# Substitutions in an antibody Fv against a DUF2783 protein

The target was a DUF2783 domain-containing protein from Pseudomonadota.

Target sequence: MAKLILSPNLEDADGFYEALLNVHEGLEDEETHALNARLVLVLANHIGNNEILADAIAASAEALKSR

Starting Fv, numbered sequentially along each chain: VH: QVQLVQSGAEVKKPGSSVKVSCKASGGTIFVNAISWVRQAPGQGLEWMGWIYSVAVARNYAQKFQGRVIITADESSNTAYMELNSLKSEDTAVYYCAKITAKSGGDDSGYAIQRLDIWGQGTMVTVSS VL: DIVLTQTPLSLPVSLGDQASISCRSSQSLLDSNGNSYLHWYLQKPGQSPKLLIYKVSNRASGVPDRFSGSGSGTDFTLKISRVEAEDLGVYFCSQVNEDDRFTFGAGTKLELK

Every structure and binding outcome here was predicted by computer, and none was measured.

## Mutant 1

The starting Fv, as the first template, received four heavy-chain substitutions: N to S at position 32, Y to F at 52, A to S at 57 and A to R at 101. Heavy N32 had hydrogen-bonded to target D14, while heavy Y52 lay against target L6, S7 and P8. Heavy A57 had touched target L6, and heavy A101 target P8 and N9.

Against the template, this mutant lost on predicted binding. It could not be placed reliably on the target, so no single substitution could be blamed, and none was kept.

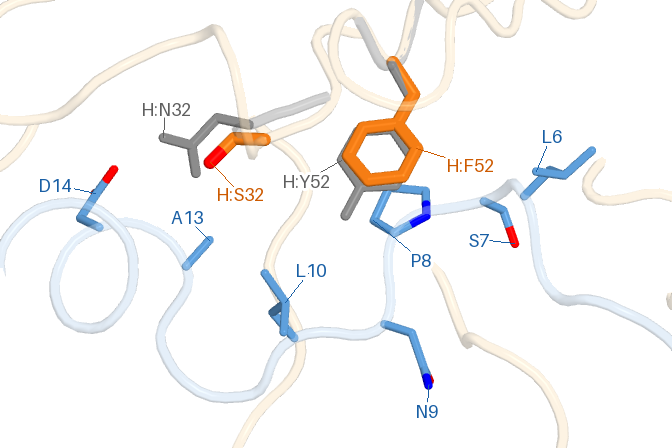
Heavy Y to F at 52 and N to S at 32, with old side chains gray, new ones orange and target residues, including L6 to L10 and D14, blue. Dashes in these pictures mark polar contacts in a single prediction; the text counts only contacts that most of the models share.

## Mutant 2

The heavy chain took V to F at position 31, W to F at 50, Y to R at 52 and K to H at 102. In that order, the old residues had touched the target at A13 and Y17, at S7, along L6 to P8, and at N9.

Predicted affinity diminished versus the template, which stayed in place. No dependable binding geometry emerged. Altering two aromatic residues beside target S7 may have loosened the packing, but neither was tested alone here.

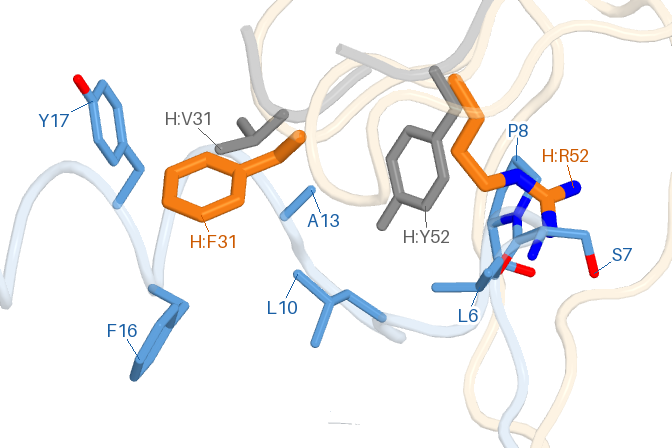
Heavy V to F at 31 and Y to R at 52, laid onto the template's pose near target L6 to P8, A13 and Y17.

## Mutant 3

The only substitution was G to N at heavy position 105, a CDR-H3 site with no consistent target contact.

The computed binding call was essentially unchanged, and the template kept its glycine. The asparagine found no steady partner either, suggesting that the loop had room for a side chain but gained nothing from it in this setting.

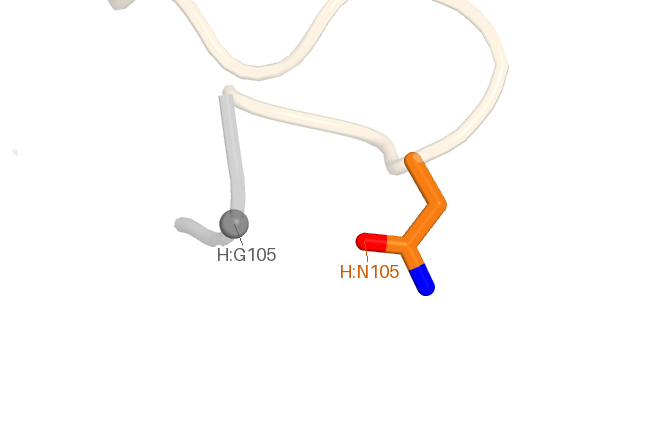
Heavy G to N at 105, with the template laid onto the new pose and no target residue near enough to draw.

## Mutant 4

This mutant combined heavy V to A at position 31, V to I at 56 and G to T at 104 with light D to H at 100. Heavy V31 had rested on target A13 and Y17, and heavy V56 on target A63, while heavy G104 had no regular partner. Light D100 had hydrogen-bonded to target S7.

With these substitutions applied, contact with the target was expected to weaken, and they were dropped. The modelled complex was too uncertain to interpret. Less nonpolar surface at heavy 31 and the loss of a carboxylate acceptor at light 100 were both possible causes.

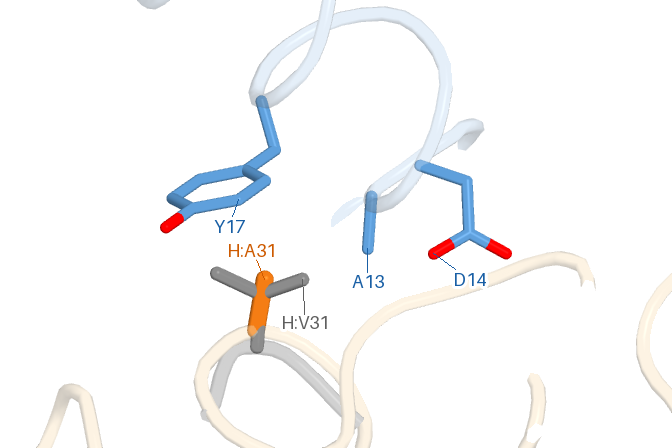
Heavy V to A at 31 beside target A13, D14 and Y17.

## Mutant 5

The heavy chain received G to H at position 27, N to H at 32, A to V at 55 and A to I at 57. Heavy G27 had grazed target D14, heavy N32 had hydrogen-bonded to it, and both alanines had sat against target L6.

The set was predicted to lose to the template on binding and was discarded. Every replacement was larger, so crowding was plausible, although there was no trustworthy pose to confirm it.

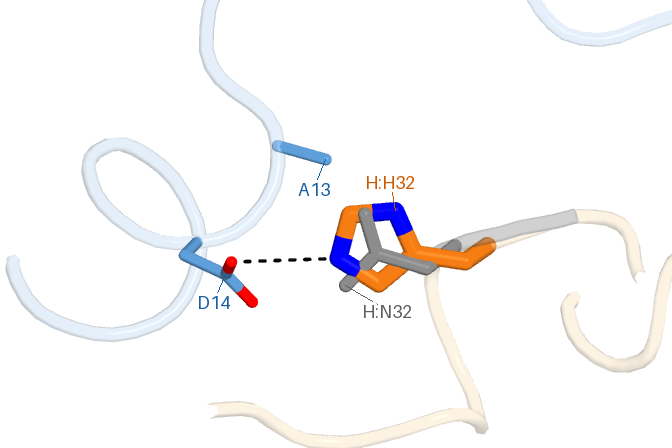
Heavy N to H at 32 beside target A13 and D14.

## Mutant 6

Heavy G to L at position 27, V to Y at 31 and Y to R at 52 came with light D to P at 100. Heavy G27 had skimmed target D14, heavy V31 had met target A13 and Y17, and heavy Y52 had covered target L6 to P8. Light D100 had bonded to target S7.

Modelled affinity fell below that of the template, which was retained. The new contacts could not be established. A proline side chain cannot replace aspartate's hydrogen bond, but any of the four substitutions might have contributed.

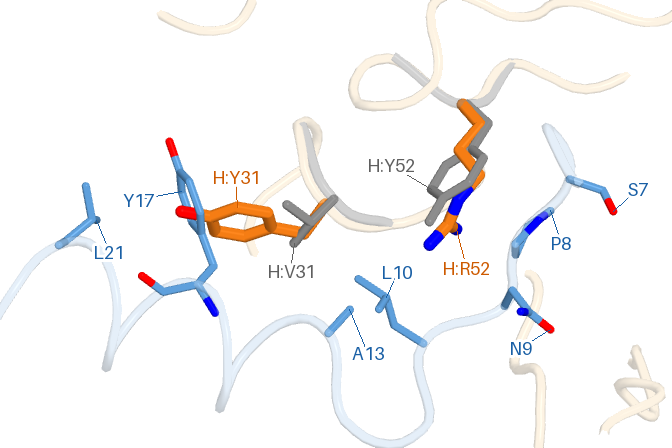
Heavy Y to R at 52 and V to Y at 31, laid onto the template's pose near target S7 to L10, A13, Y17 and L21.

## Mutant 7

In CDR-H1, T was changed to M at heavy position 28. The threonine had leaned on target Y17 and made a backbone hydrogen bond to target D14.

The predicted binding call was weaker than the template's, so methionine was not adopted. This one substitution left the antibody's placement uncertain. Because a backbone bond needs no particular side chain, one possible reading was that the long methionine fitted poorly against the target helix.

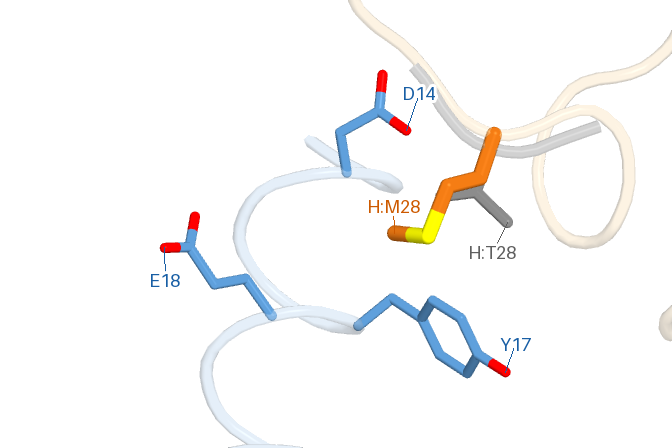
Heavy T to M at 28 beside target D14, Y17 and E18.

## Mutant 8

The heavy chain took T to S at position 28, A to V at 101, G to A at 104 and G to N at 105. Heavy T28 had engaged target D14 and Y17, and heavy A101 target P8 and N9. Neither glycine had held a lasting contact.

With this set applied, binding was expected to strengthen, and the mutant became the template. Heavy S28 and V101 kept their predecessors' contacts, while heavy A104 and N105 still lacked stable partners, so the contacts did not explain the gain. Valine may have filled the space by target P8 more fully, or replacing two glycines may have stiffened CDR-H3. The credit belonged to the set, particularly as heavy N105 alone had been neutral.

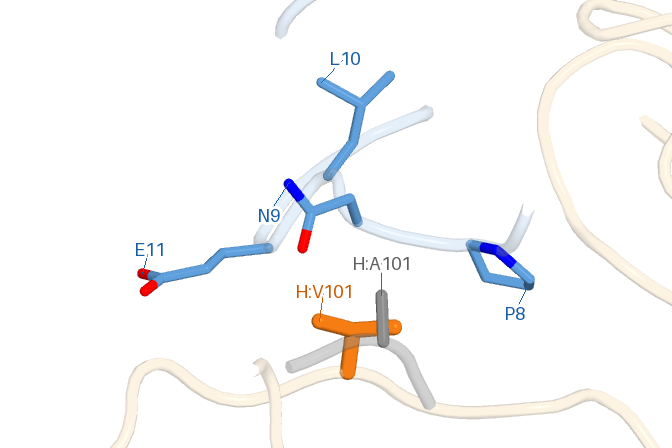
Heavy A to V at 101 beside target P8, N9, L10 and E11.

## Mutant 9

In CDR-L3, E was changed to D at light position 98, where the glutamate had made no sustained target contact.

Against the new template, the substitution roughly tied on predicted binding and was not carried forward. The aspartate brushed target K3. Their charges were complementary, but so marginal an encounter probably added little.

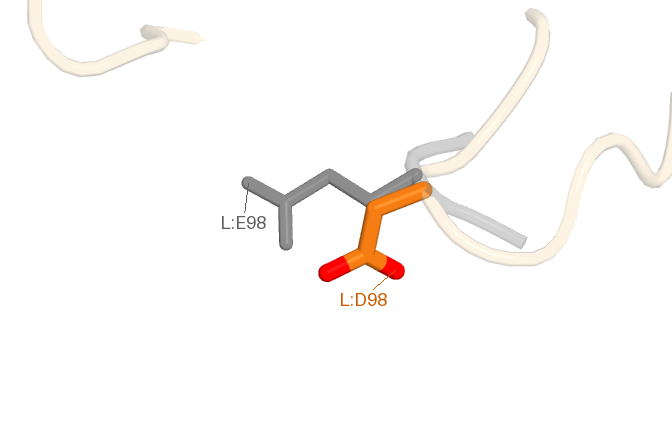
Light E to D at 98, with no target residue close enough to be drawn.

## Mutant 10

This mutant paired heavy V to L at position 31 with heavy Y to R at 52. The valine had nestled against target A13 and Y17, and the tyrosine against target L6, S7 and P8.

Predicted affinity dropped far below the template's, and the pair was rejected. As with both earlier mutants carrying heavy R52, no convincing pose was found. A flexible, charged side chain may have been a poor substitute for a ring lying against leucine and proline, though heavy position 31 had also changed each time.

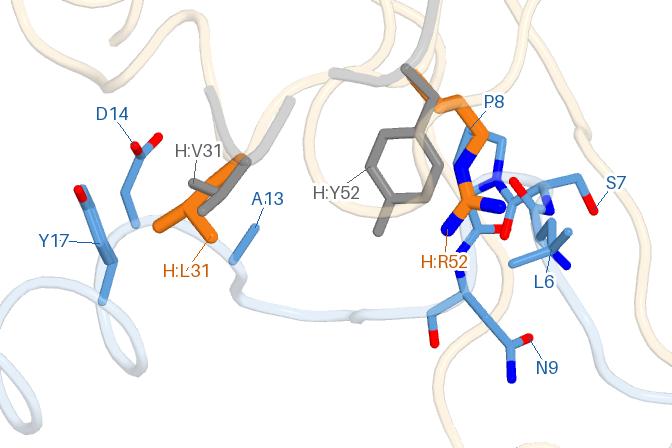
Heavy Y to R at 52 and V to L at 31, laid onto the template's pose near target L6 to N9, A13, D14 and Y17.

## Mutant 11

CDR-H3 received K to V at heavy position 102 and R to I at heavy 114. In this template the lysine had only skirted target E11, and the arginine had no persistent contact.

The computed binding call improved greatly, making this mutant the template. Heavy V102 still only grazed target E11, and heavy I114 gained no partner. The new contacts arose nearby: heavy V101 reached target E11, while heavy A104 settled against target N9 and formed a backbone hydrogen bond to target E11. Valine and isoleucine branch close to the backbone and restrict its shape, so the pair may have seated the loop better. Their separate contributions were unknown.

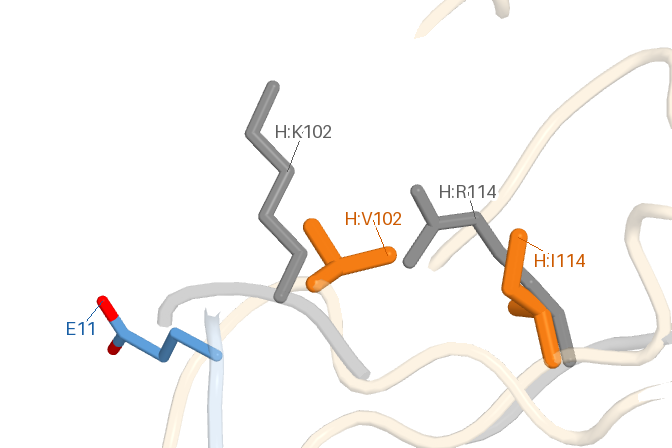
Heavy K to V at 102 and R to I at 114, shown with target E11.

## Mutant 12

The heavy substitutions were G to S at position 27, F to V at 30, A to I at 33 and Y to F at 52. Heavy G27 had lightly touched target D14, and heavy F30 had lain against target Y17. Heavy A33 had met target P8, and heavy Y52 target L6 to P8.

With all four applied, the hold on the target was expected to weaken sharply, and the template stood. The pose was unresolved. Removing a ring beside target Y17 or adding bulk beside target P8 could have hurt, but neither effect was isolated.

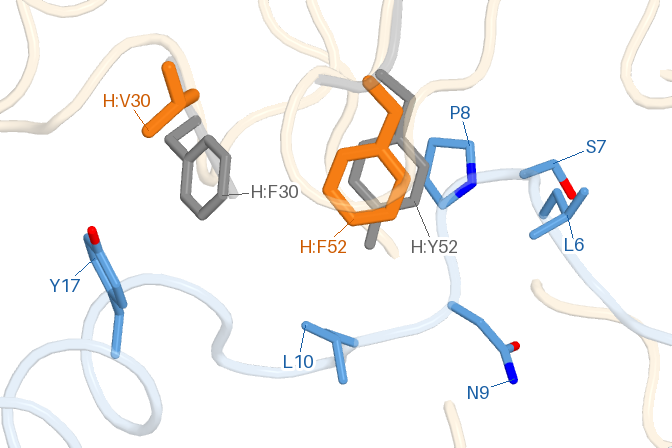
Heavy Y to F at 52 and F to V at 30, laid onto the template's pose near target L6 to L10 and Y17.

## Mutant 13

Here Y to L at heavy position 52 was tested alone. This CDR-H2 tyrosine had spanned target L6, S7 and P8.

Leucine lost to the template on modelled binding and was not kept. It still touched target S7 and P8 but no longer L6. Hydrophobicity alone was apparently insufficient, and the reach and flat face of tyrosine probably mattered.

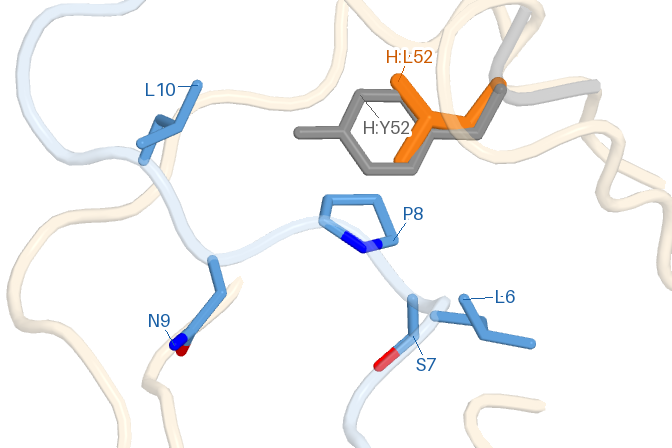
Heavy Y to L at 52 beside target L6 to L10.

## Mutant 14

The heavy chain took A to S at position 33 and A to M at 111. Heavy A33 had rested on target P8, while heavy A111 had made only glancing contact with target P8 and N9.

Computed affinity diminished versus the template, so both alanines stayed. Heavy S33 still met target P8, and heavy M111 pressed against target N9 and E11. However, heavy A104 lost its packing against those same two residues and its backbone bond to target E11. Methionine may have displaced a more useful interaction, although a cost from the polar serine could not be excluded.

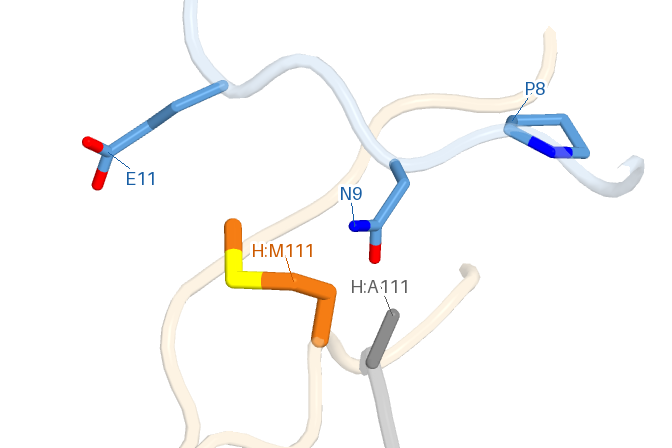
Heavy A to M at 111 beside target P8, N9 and E11.

## Mutant 15

In CDR-H3, Y was changed to R at heavy position 110, where the tyrosine had no stable contact with the target.

The predicted binding call improved, and this mutant became the template. Arginine made no steady contact either, leaving the gain without a direct explanation. Attraction to the acidic target or a shift in loop shape was possible. More positive charge was no general rule, since mutant 11 had removed two basic residues.

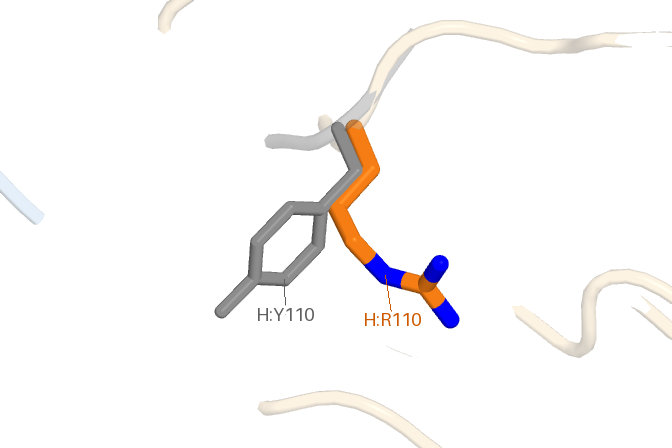
Heavy Y to R at 110, with no target residue near enough to appear.

## Mutant 16

The substitution was S to A at heavy position 103, where the serine had just reached target E11.

With alanine in place, binding was expected to persist about unchanged, and the template kept its serine. Alanine made the same faint contact, which suggested that the hydroxyl contributed little.

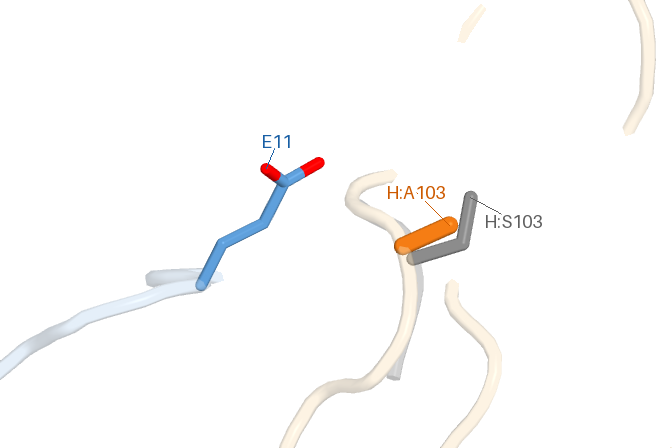
Heavy S to A at 103 beside target E11.

## Mutant 17

The heavy chain received N to Y at position 32 and Y to W at 52. The asparagine had hydrogen-bonded to target D14, and the tyrosine had lain along target L6 to P8.

Against the template, the pair lost heavily on predicted binding and was set aside. Heavy Y32 touched target D14 without the hydrogen bond. Heavy W52 kept the old contacts and added target L10, but heavy A57 lost hold of target L6. The extra bulk may have deprived a carboxylate of its partner and disturbed CDR-H2, though the two substitutions could not be judged separately.

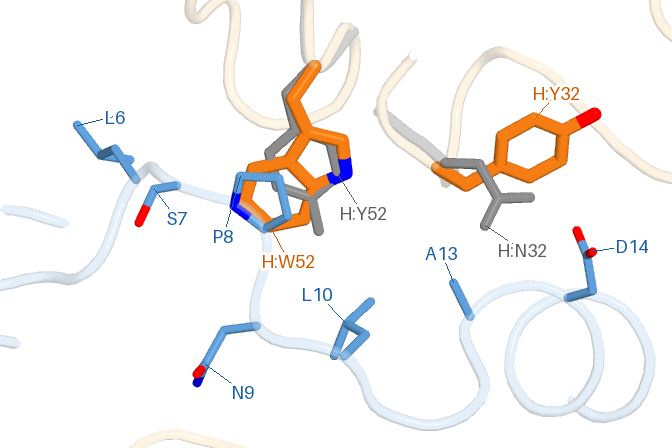
Heavy Y to W at 52 and N to Y at 32 beside target L6 to L10, A13 and D14.

## The resulting design and the target's preferences

The best design was mutant 15, predicted to bind far better than the starting Fv, with a confidently modelled interface. All its substitutions were in the heavy chain: T to S at position 28, A to V at 101, K to V at 102, G to A at 104, G to N at 105, Y to R at 110 and R to I at 114.

Final sequence: VH: QVQLVQSGAEVKKPGSSVKVSCKASGGSIFVNAISWVRQAPGQGLEWMGWIYSVAVARNYAQKFQGRVIITADESSNTAYMELNSLKSEDTAVYYCAKITVVSANDDSGRAIQILDIWGQGTMVTVSS VL: DIVLTQTPLSLPVSLGDQASISCRSSQSLLDSNGNSYLHWYLQKPGQSPKLLIYKVSNRASGVPDRFSGSGSGTDFTLKISRVEAEDLGVYFCSQVNEDDRFTFGAGTKLELK

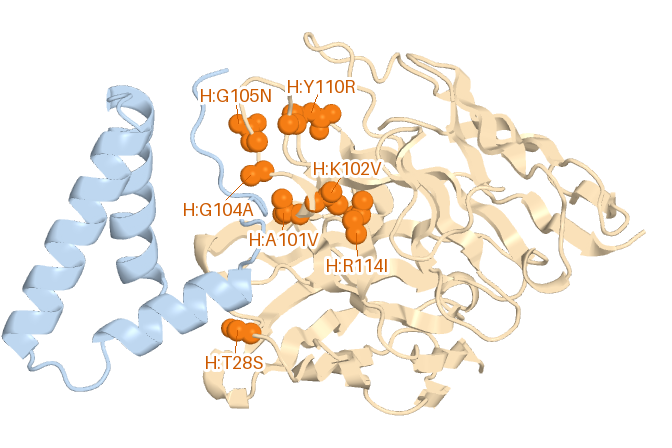
The whole final complex, with the target pale blue, the binder pale orange and side chains that differ from the start as orange spheres.

At the target helix bearing A13, D14 and Y17, the predictions favored a small serine or threonine at heavy 28, nonpolar packing from heavy F30 and V31, and a compact hydrogen-bond donor in heavy N32. Over target L6 to P8, they favored the aromatic heavy W50 and Y52, flanked by small alanines at heavy 33, 55 and 57. Light D100 supplied a hydrogen bond to target S7, and heavy V56 touched target A63.

In CDR-H3, the favored design followed the target loop closely. Heavy I99 and V101 packed against target P8, with the valine extending to target E11. Heavy A104 and N105 made backbone hydrogen bonds to target E11 and N9 respectively, and heavy Q113 bonded to the backbone of target P8. The predictions also preferred heavy V102 with I114, and heavy R110, despite their having little or no direct contact.

The predictions disfavored methionine at heavy 28, leucine at heavy 52, and every tested combination that replaced heavy V31, N32 or Y52, or light D100. They also went against mutants that added contacts with bulky residues while losing existing hydrogen bonds. Overall, they favored preserving the CDR-H1 and CDR-H2 contacts while adjusting CDR-H3.